Biochemist: A binder must pay for stripping water from any polar groups it covers, and this site on an iron-containing alcohol dehydrogenase from Lactobacillales mixes them with greasy ones. Which side chains suit such a surface?

The target sequence is: MIKAFASPSSYVQGKGVLFESKPYLESFGTKPLLITGGHVYEAVGKDFEAYLTKQGFDVILVNFNGESSTKEIDRIAAIAKDQGATAIYGLGGGKTSDTAKAVANTAKLPVVIMPTLASTDAPCSRLSVIYKEDGTVENYRFYDHNPELVLVDSQVIANAPARLLVAGIADALATNVEAQAVTQSGAD

The starting minibinder, 68 residues long, is: HNSDEKLELISDLLLAFFIFQYYREEYIEHPSDESRRELRHARQNLMHAIRNVLDFLDDEEDDDDDHH

Modelled complex:
């Protein structure tokens, strides 16, 4: 029998909340596998890892290669199992979020999504886009429930110009909702 | 008028966007009159939050262009 509800994620938002996040994170265990990399790691991930370590977490840092591919997902999930991770944290944009959800599903661990850019449809989504090595879409993975926590540091996201944030959200609004509305209007 | 107001409006926008994404997923997975109404409400709230940020940014630009 299919589960009776898709549990709504907890959503926590605040200025600087990544660096006050222990109370929200510790219930998922204190040995997270942190998926981040590149610019995000240098901008905020390094300080976040240091914060967690100071709070007594045993952080497994994984540098994400930028592709939400089956190969990368399986590589990271194996590290999570090998090192006894208690949760998966995805700190980044949409590809990082999709990878974290897929890794957590594969490893059967809770997942926390920590967006650093606005322009993703991924934080609350039960969907990941999986890519081939050449950057084209391989498939979509659907999950039984939303991520356990979406943790949004509004200062990290606001570091981008607000007009770009609004423009990205408006584009997502127009494209996806219009297509769905046509489908639901009974264009039989 | 200040960085606190801007951040509060951005925070409201981010929350409205999260709620919109949540109800969009619910509508895709469980299409119904109820989920369609919930999605419509979330979309309207998101558009309000967008407008509030844009209005603030327009006022901020006018202040920057002010002689003072």
């Amino acid at each position: 029998m299919i589960k009776a509800f898709a549990s709504p994620s907890s959503y926590v938002q605040g200025k600087g909340v990544l660096f006050e996040s222990k109370p929200y994170l510790e219930s998922f265990g204190t040995k997270p596998l942190l998926i981040t990399g590149g610019h995000v790691y240098e901008a905020v991930g390094k300080d976040f890892e240091a914060y967690l370590t100071k709070q007594g977490f045993d952080v497994i840092l994984v540098n994400f290669n930028g592709e939400s591919s089956t190969k990368e997902i399986d590589r990271i999930a194996a590290i999570a199992k090998d090192q006894g991770a208690t949760a998966i944290y995805g700190l980044g944009g949409g590809k990082t979020s999709d990878t974290a959800k897929a890794v957590a599903n594969t490893a059967k661990l809770p997942v926390v999504i920590m967006p650093t850019l606005a322009s993703t449809d991924a934080p609350c989504s039960r969907l990941s886009v999986i890519y081939k090595e050449d950057g084209t879409v391989e498939n979509y993975r659907f999950y039984d429930h939303n991520p356990e926590l979406v943790l949004v540091d509004s200062q990290v996201i606001a570091n981008a110009p607000a007009r770009l944030l609004v423009a990205g959200i408006a584009d997502a609004l127009a494209t996806n909702v219009e297509a769905q509305a046509v489908t639901q209007s009974g264009a039989d | 008028h200040n960085s606190d107001e801007k951040l509060e409006l951005i925070s409201d926008l981010l929350l409205a966007f999260f709620i919109f994404q949540y109800y969009r997923e619910e509508y895709i997975e469980h299409p119904s009159d109820e989920s369609r109404r919930e999605l419509r409400h979330a979309r309207q709230n998101l558009m309000h939050a967008i407008r509030n940020v844009l209005d603030f940014l327009d006022d901020e630009e006018d202040d920057d262009d002010d002689h003072h």

Structural biologist: Every structure and outcome here is computed, with nothing measured in a lab. Each design is compared with the parent, meaning the best design so far.

Biochemist: What does Ile10Val + Leu57Lys do to the binder?

Structural biologist: Ile10, on helix 1, touches target Ala158 and Leu165, while Leu57, on helix 2, has no consistent partner. Predicted binding is essentially unchanged, so the parent stays. The binder shifts, but valine keeps both contacts, suggesting that the extra carbon is dispensable.

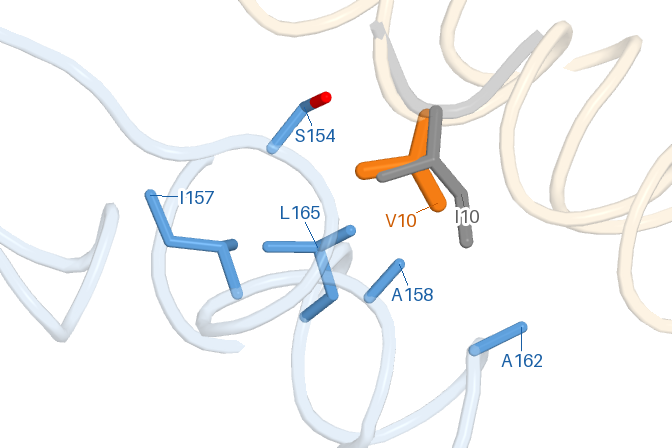
Ile10Val beside target Ala158 and Leu165, with the old side chain gray, the new one orange and target residues blue. The close-ups each come from a single predicted structure, whose polar contacts are dashed; the text goes by what most predictions agree on, which may be fewer bonds.

Biochemist: And Leu7Asp + Leu14Asp + Phe18Val?

Structural biologist: Along helix 1, Leu7 meets target Lys15 and Ser154, Leu14 meets Ile157, and Phe18 meets Tyr11, Cys124 and Val150. The design comes out behind in the prediction. It cannot be placed reliably, plausibly because two charges and a lost ring spoil a greasy face.

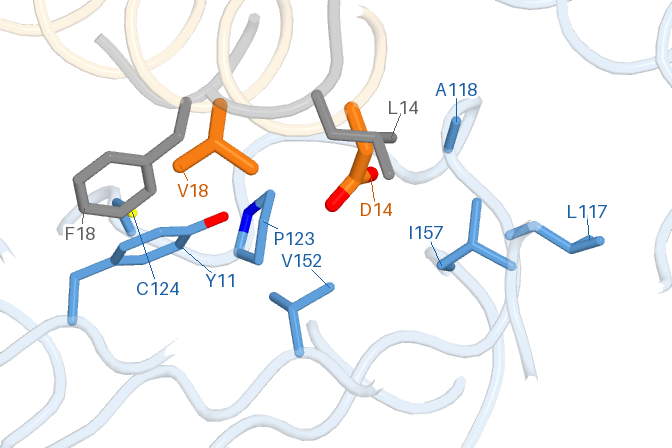
Leu14Asp + Phe18Val near target Tyr11, Cys124 and Ile157.

Biochemist: What about Glu25Asp + Glu61Leu?

Structural biologist: Glu25, on helix 1, rests against target Ser125; Glu61, on helix 2, holds nothing steadily. The prediction is about level, and neither swap is kept. The shorter aspartate only grazes Ser125, though contacts appear elsewhere, including a hydrogen bond from binder Arg43 to target Gln180.

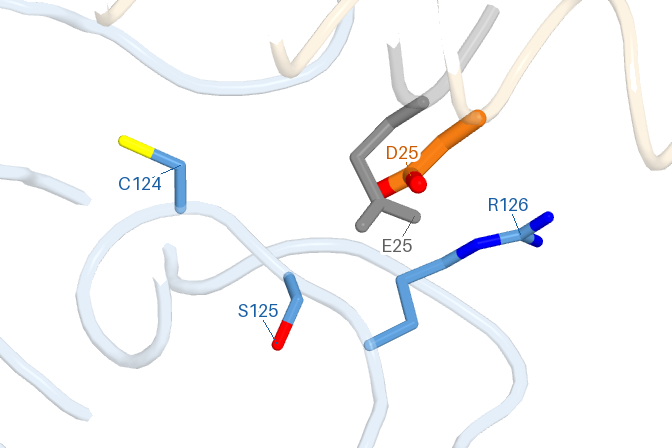
Glu25Asp beside target Cys124, Ser125 and Arg126.

Biochemist: How does Glu25Leu + Tyr27Phe fare?

Structural biologist: Glu25 again starts against target Ser125, and nearby Tyr27 lacks a regular contact. This comes out far ahead in the prediction and becomes the parent. Leu25 covers target Cys124 and Ser125, while Phe27 brushes Gln180. Leucine probably costs less to bury than a carboxylate, although the swaps aren't tested separately.

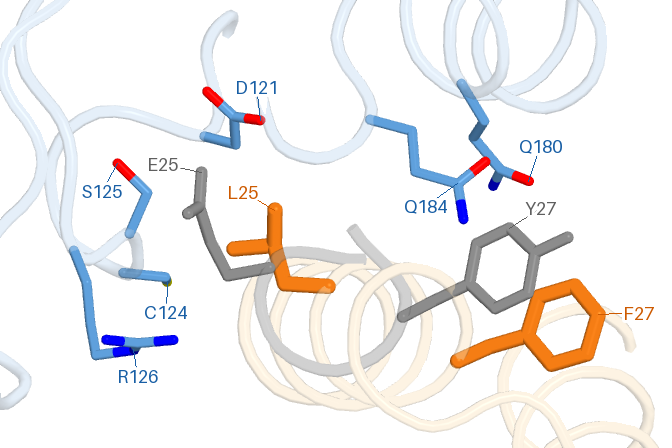
Glu25Leu + Tyr27Phe with target Cys124, Ser125 and Gln180.

Biochemist: What happens with Leu57Tyr + Asp58Glu?

Structural biologist: In this parent, Leu57 lies against target Ala162 and Arg163, and Asp58 forms a salt bridge with that arginine. The pair is expected to hurt. Tyr57 retains only Ala162 and the bridge disappears, so keeping the charge seems insufficient when the geometry changes.

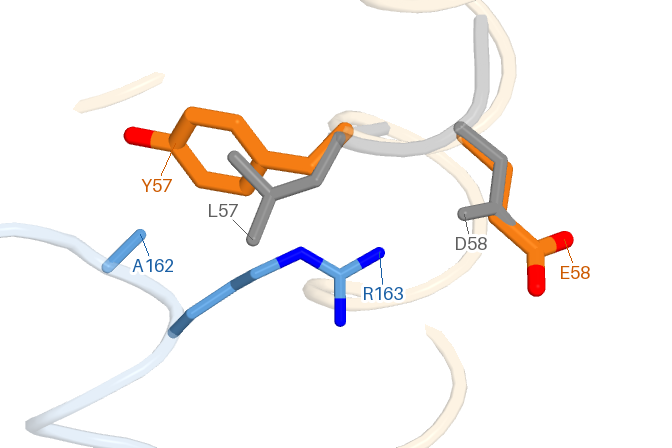
Leu57Tyr + Asp58Glu beside target Ala162 and Arg163.

Biochemist: And Leu15Tyr + Phe17Met + Phe20Glu?

Structural biologist: On helix 1, Leu15 touches target Lys3, Phe5 and Tyr11, with a backbone hydrogen bond to Gln13. Phe17 contacts target Ala118, Ser119, Ile169 and Ala172; Phe20 contacts Leu173. Predicted binding hardly moves, and the parent stands. Tyr15 keeps Tyr11 and Gln13, Met17 keeps Ala118 and Ile169, and Glu20 skims target Asn176. The binder repositions, gaining other contacts that may compensate.

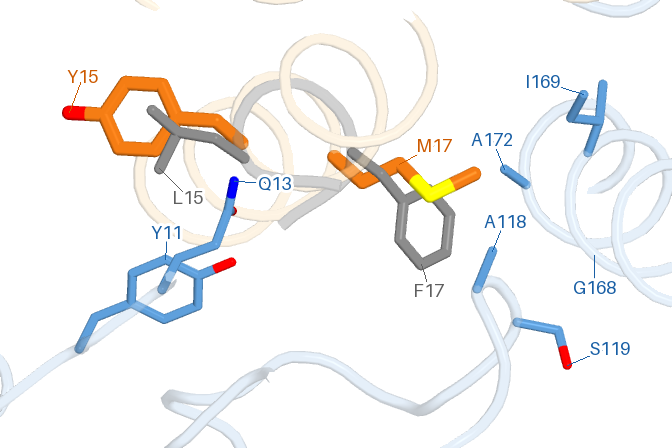
Leu15Tyr + Phe17Met near target Tyr11, Gln13, Ala118 and Ile169.

Biochemist: What of Leu15Ser + Tyr22Glu?

Structural biologist: Leu15 has those same partners, and Tyr22, farther along the helix, touches target Ser7. Predicted binding is reduced. Ser15 scarcely reaches target Gln13, and Glu22 scarcely reaches Ser7, so lost nonpolar coverage is a likely cause.

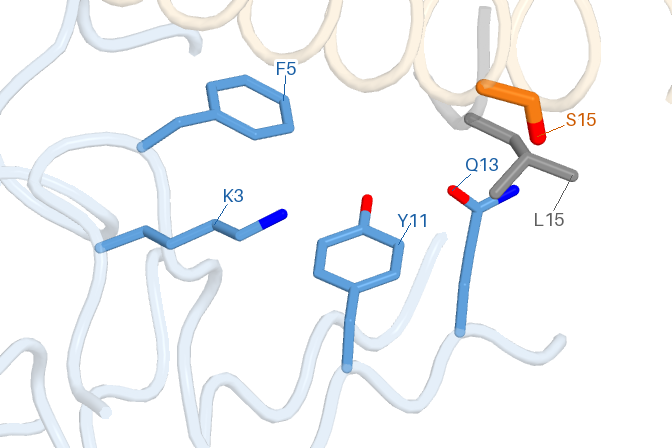
Leu15Ser with target Lys3, Phe5, Tyr11 and Gln13.

Biochemist: How about Leu15Val + Arg24Lys + Ile28Val?

Structural biologist: Besides Leu15's patch, this involves Arg24, which pairs with target Asp121 and touches Asn176, and Ile28, which meets Gln180. The swaps are predicted to diminish binding. Val15 keeps only the backbone bond, while Lys24 and Val28 settle against target Val177. New salt bridges to target Glu178 apparently cannot repay the losses.

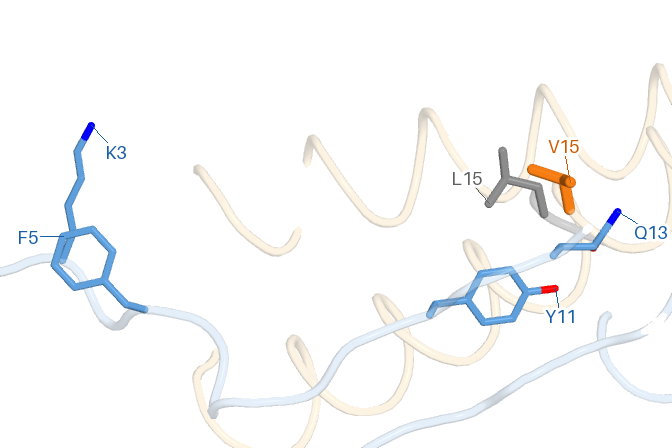
Leu15Val with target Lys3, Phe5, Tyr11 and Gln13.

Biochemist: What does Leu46Val + Ile50Met do?

Structural biologist: Both helix 2 residues touch target Ile169, and Leu46 also reaches Leu173. The pair is predicted to boost binding and is carried forward. Val46 retains Leu173, while Met50 spreads across target Val166, Ile169, Ala170 and Leu173. A flexible chain beside a smaller neighbour may follow this greasy helix better.

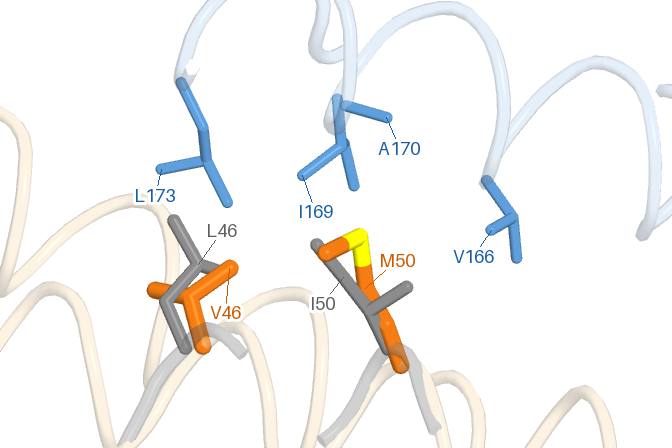
Leu46Val + Ile50Met against target Val166, Ile169, Ala170 and Leu173.

Biochemist: And Leu13Asn + Phe18Leu?

Structural biologist: Binder Leu13 touches target Ile169, and Phe18 now nestles among target Tyr11, Pro115, Pro123, Cys124 and Val152. The design falls far behind in the prediction, with no trustworthy placement. An amide on a nonpolar patch, an underfilled pocket, or both could be responsible.

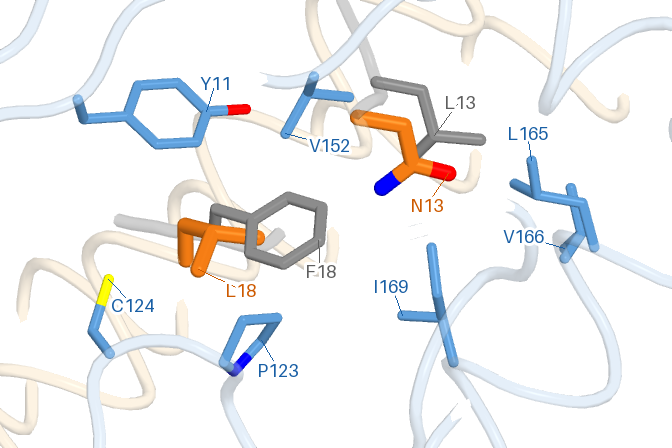
Leu13Asn + Phe18Leu near target Tyr11, Pro123, Val152 and Ile169.

Biochemist: What about Glu8Leu + Glu29Gln?

Structural biologist: Toward opposite ends of helix 1, Glu8 has no stable partner and Glu29 forms a salt bridge with target Arg126. These swaps are expected to hurt. Leu8 finds no partner either, and Gln29 only brushes the arginine, which suggests that the charge pair matters.

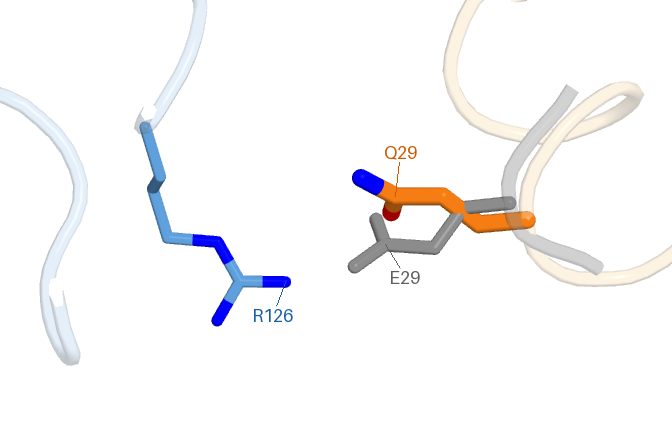
Glu29Gln beside target Arg126.

Biochemist: How does Ser11Asp + Leu15Phe + Gln21Leu fare?

Structural biologist: Binder Ser11 hydrogen-bonds to target Ser154, Leu15 touches target Tyr11, and both make backbone bonds to Gln13. Gln21 lies against target Asp121 and Cys124. Predicted binding is improved, making this the parent. Those contacts persist, while Asp11 adds a hydrogen bond to Gln13 and packing against target Lys15 and Ser154, and Phe15 also leans on Gln13. Binder Arg24 loses its salt bridge, but Glu8 gains one. Richer hydrogen bonding and easier burial may both contribute.

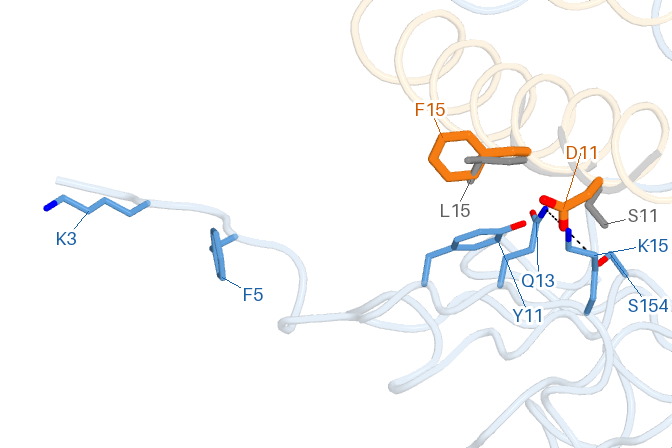
Ser11Asp + Leu15Phe with target Tyr11, Gln13, Lys15 and Ser154.

Biochemist: And Glu8Tyr + Tyr22Phe?

Structural biologist: Glu8 now pairs with target Lys15, and Tyr22 touches Cys124. The prediction is roughly a tie, so the parent remains. Tyr8 loses the bridge, while Phe22 reaches target Phe5, Ser9 and Tyr11 as well as Cys124. The effects may cancel, or both may be small.

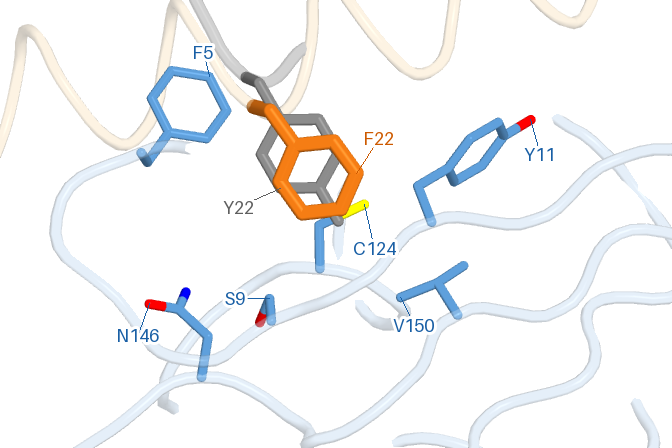
Tyr22Phe among target Phe5, Ser9, Tyr11 and Cys124.

Biochemist: What happens with Leu7Phe + Ile10Lys + Leu25Glu?

Structural biologist: Leu7 contacts target Lys15 and Gln155, Ile10 contacts Ala158 and Leu165, and Leu25 covers Cys124 and Ser125. This comes out behind in the prediction. Phe7 broadens its packing, and Lys10 hydrogen-bonds to the target backbone at Ala158 and Ala160. Glu25 bonds to the backbone of target Arg126 but leaves Cys124. Desolvating the new charges may cost more than those bonds return.

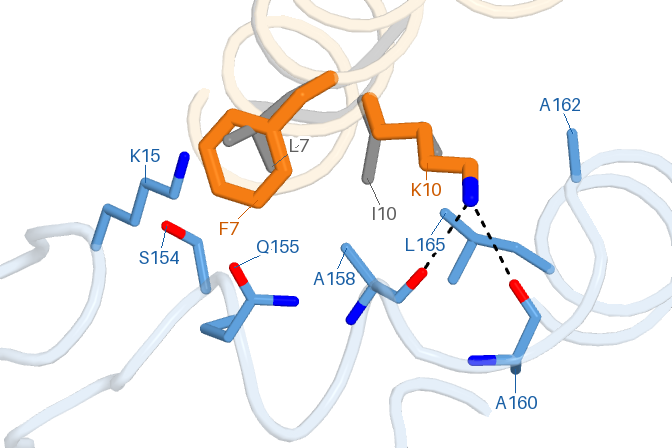
Leu7Phe + Ile10Lys near target Lys15, Gln155, Ala158 and Ala160.

Biochemist: What of Tyr22Ile + Ile28Lys + Met50Phe?

Structural biologist: Tyr22 touches target Cys124, Ile28 touches Val177, and Met50 spans the patch from Val166 to Leu173. Predicted binding is sharply reduced. Ile22 adds target Pro8 and Lys28 keeps Val177, but Phe50 loses Leu173, and binder Phe18 and Leu21 leave Cys124. A rigid ring might disturb the seating, though any of the three swaps could contribute.

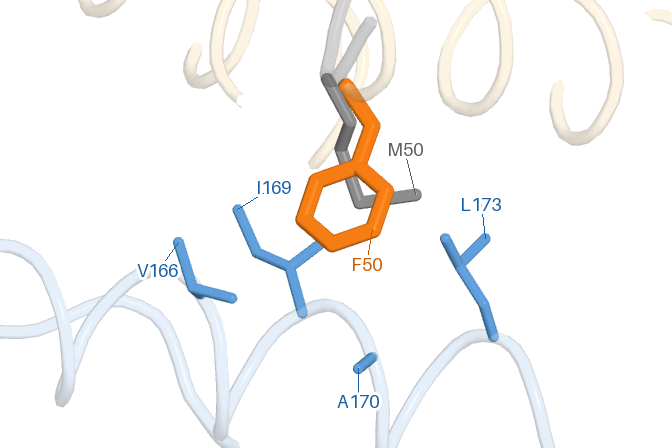
Met50Phe against target Val166, Ile169, Ala170 and Leu173.

Biochemist: How about Leu54Ile + Leu57Ser?

Structural biologist: On helix 2, Leu54 meets target Val166, and Leu57 meets Ala162 and Arg163. The pair is predicted to diminish binding. Ile54 holds its contact, but Ser57 merely skims Ala162, probably being too short and polar to replace leucine.

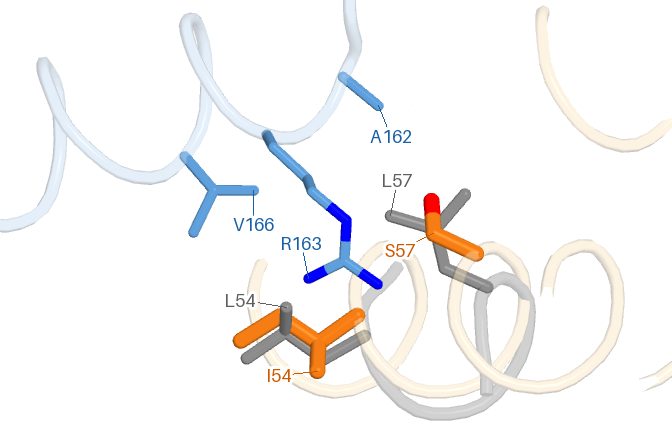
Leu54Ile + Leu57Ser beside target Ala162, Arg163 and Val166.

Biochemist: And Leu14Ile + Tyr22Met?

Structural biologist: Leu14 rests on target Ser154 and Ile157, and Tyr22 on Cys124. Predicted binding is about the same, and neither swap is adopted. Ile14 adds target Gln13 and Met22 adds Pro8 and Tyr11, while binder Phe18 and Leu21 lose Cys124. Both positions seem to tolerate some nonpolar reshaping.

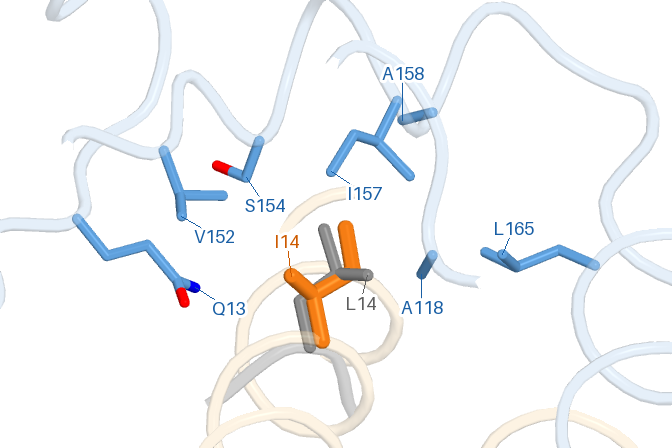
Leu14Ile near target Gln13, Ser154 and Ile157.

Biochemist: What does Leu21Asn + Tyr22Phe + Asp66His do?

Structural biologist: Leu21 covers target Asp121 and Cys124, Tyr22 shares Cys124, and Asp66, near the binder's end, has no lasting contact. This is expected to hurt greatly. Asn21 only grazes target Thr120, Phe22 grazes Ser7, and His66 remains unengaged. Since Phe22 is tolerated in another combination, the short, polar Asn21 is the likeliest cause, though it isn't isolated.

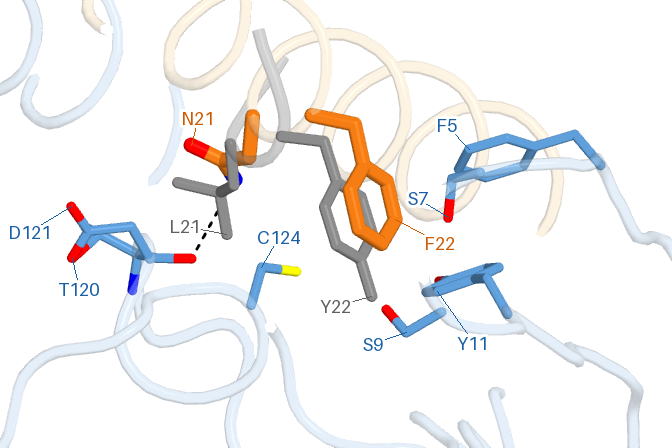
Leu21Asn + Tyr22Phe with target Ser7, Thr120, Asp121 and Cys124.

Biochemist: Which design is best overall?

Structural biologist: The one carrying Ser11Asp + Leu15Phe + Gln21Leu + Glu25Leu + Tyr27Phe + Leu46Val + Ile50Met. It comes out far ahead of the start in the prediction, with a confidently modelled interface.

Its sequence is: HNSDEKLELIDDLLFAFFIFLYYRLEFIEHPSDESRRELRHARQNVMHAMRNVLDFLDDEEDDDDDHH

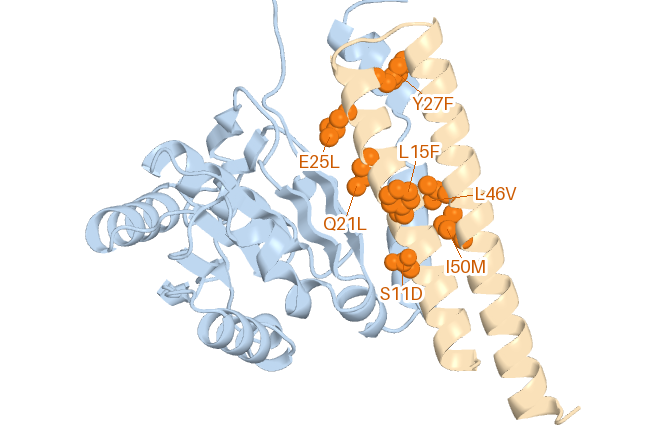
The whole final complex, with the target pale blue, the binder pale orange and side chains that differ from the start as orange spheres.

Biochemist: So what does this target want from a binder?

Structural biologist: The predictions favor a nonpolar face across both helices, although grouped swaps make individual credit uncertain. On helix 1, that means Phe18 in the pocket by target Pro123, leucines at 21 and 25 over Cys124, and a large side chain at 15 against target Tyr11, supported by binder Leu13, Leu14 and Phe17. On helix 2, they favor flexible Met50 with Val46 along the target's Val166 to Leu173 stretch, and Leu57 beside Ala162.

Around that face, they favor acids with definite partners: binder Asp11 with target Gln13 and Ser154, Glu29 with Arg126, and Asp58 with Arg163. They disfavor designs that shrink binder positions 15, 18 or 57, put short polar groups at 13, 14 or 21, or restore the charge at 25. Rings at 50 and 57 also appear only in designs that fall behind, so the predictions seem to reward fit more than bulk.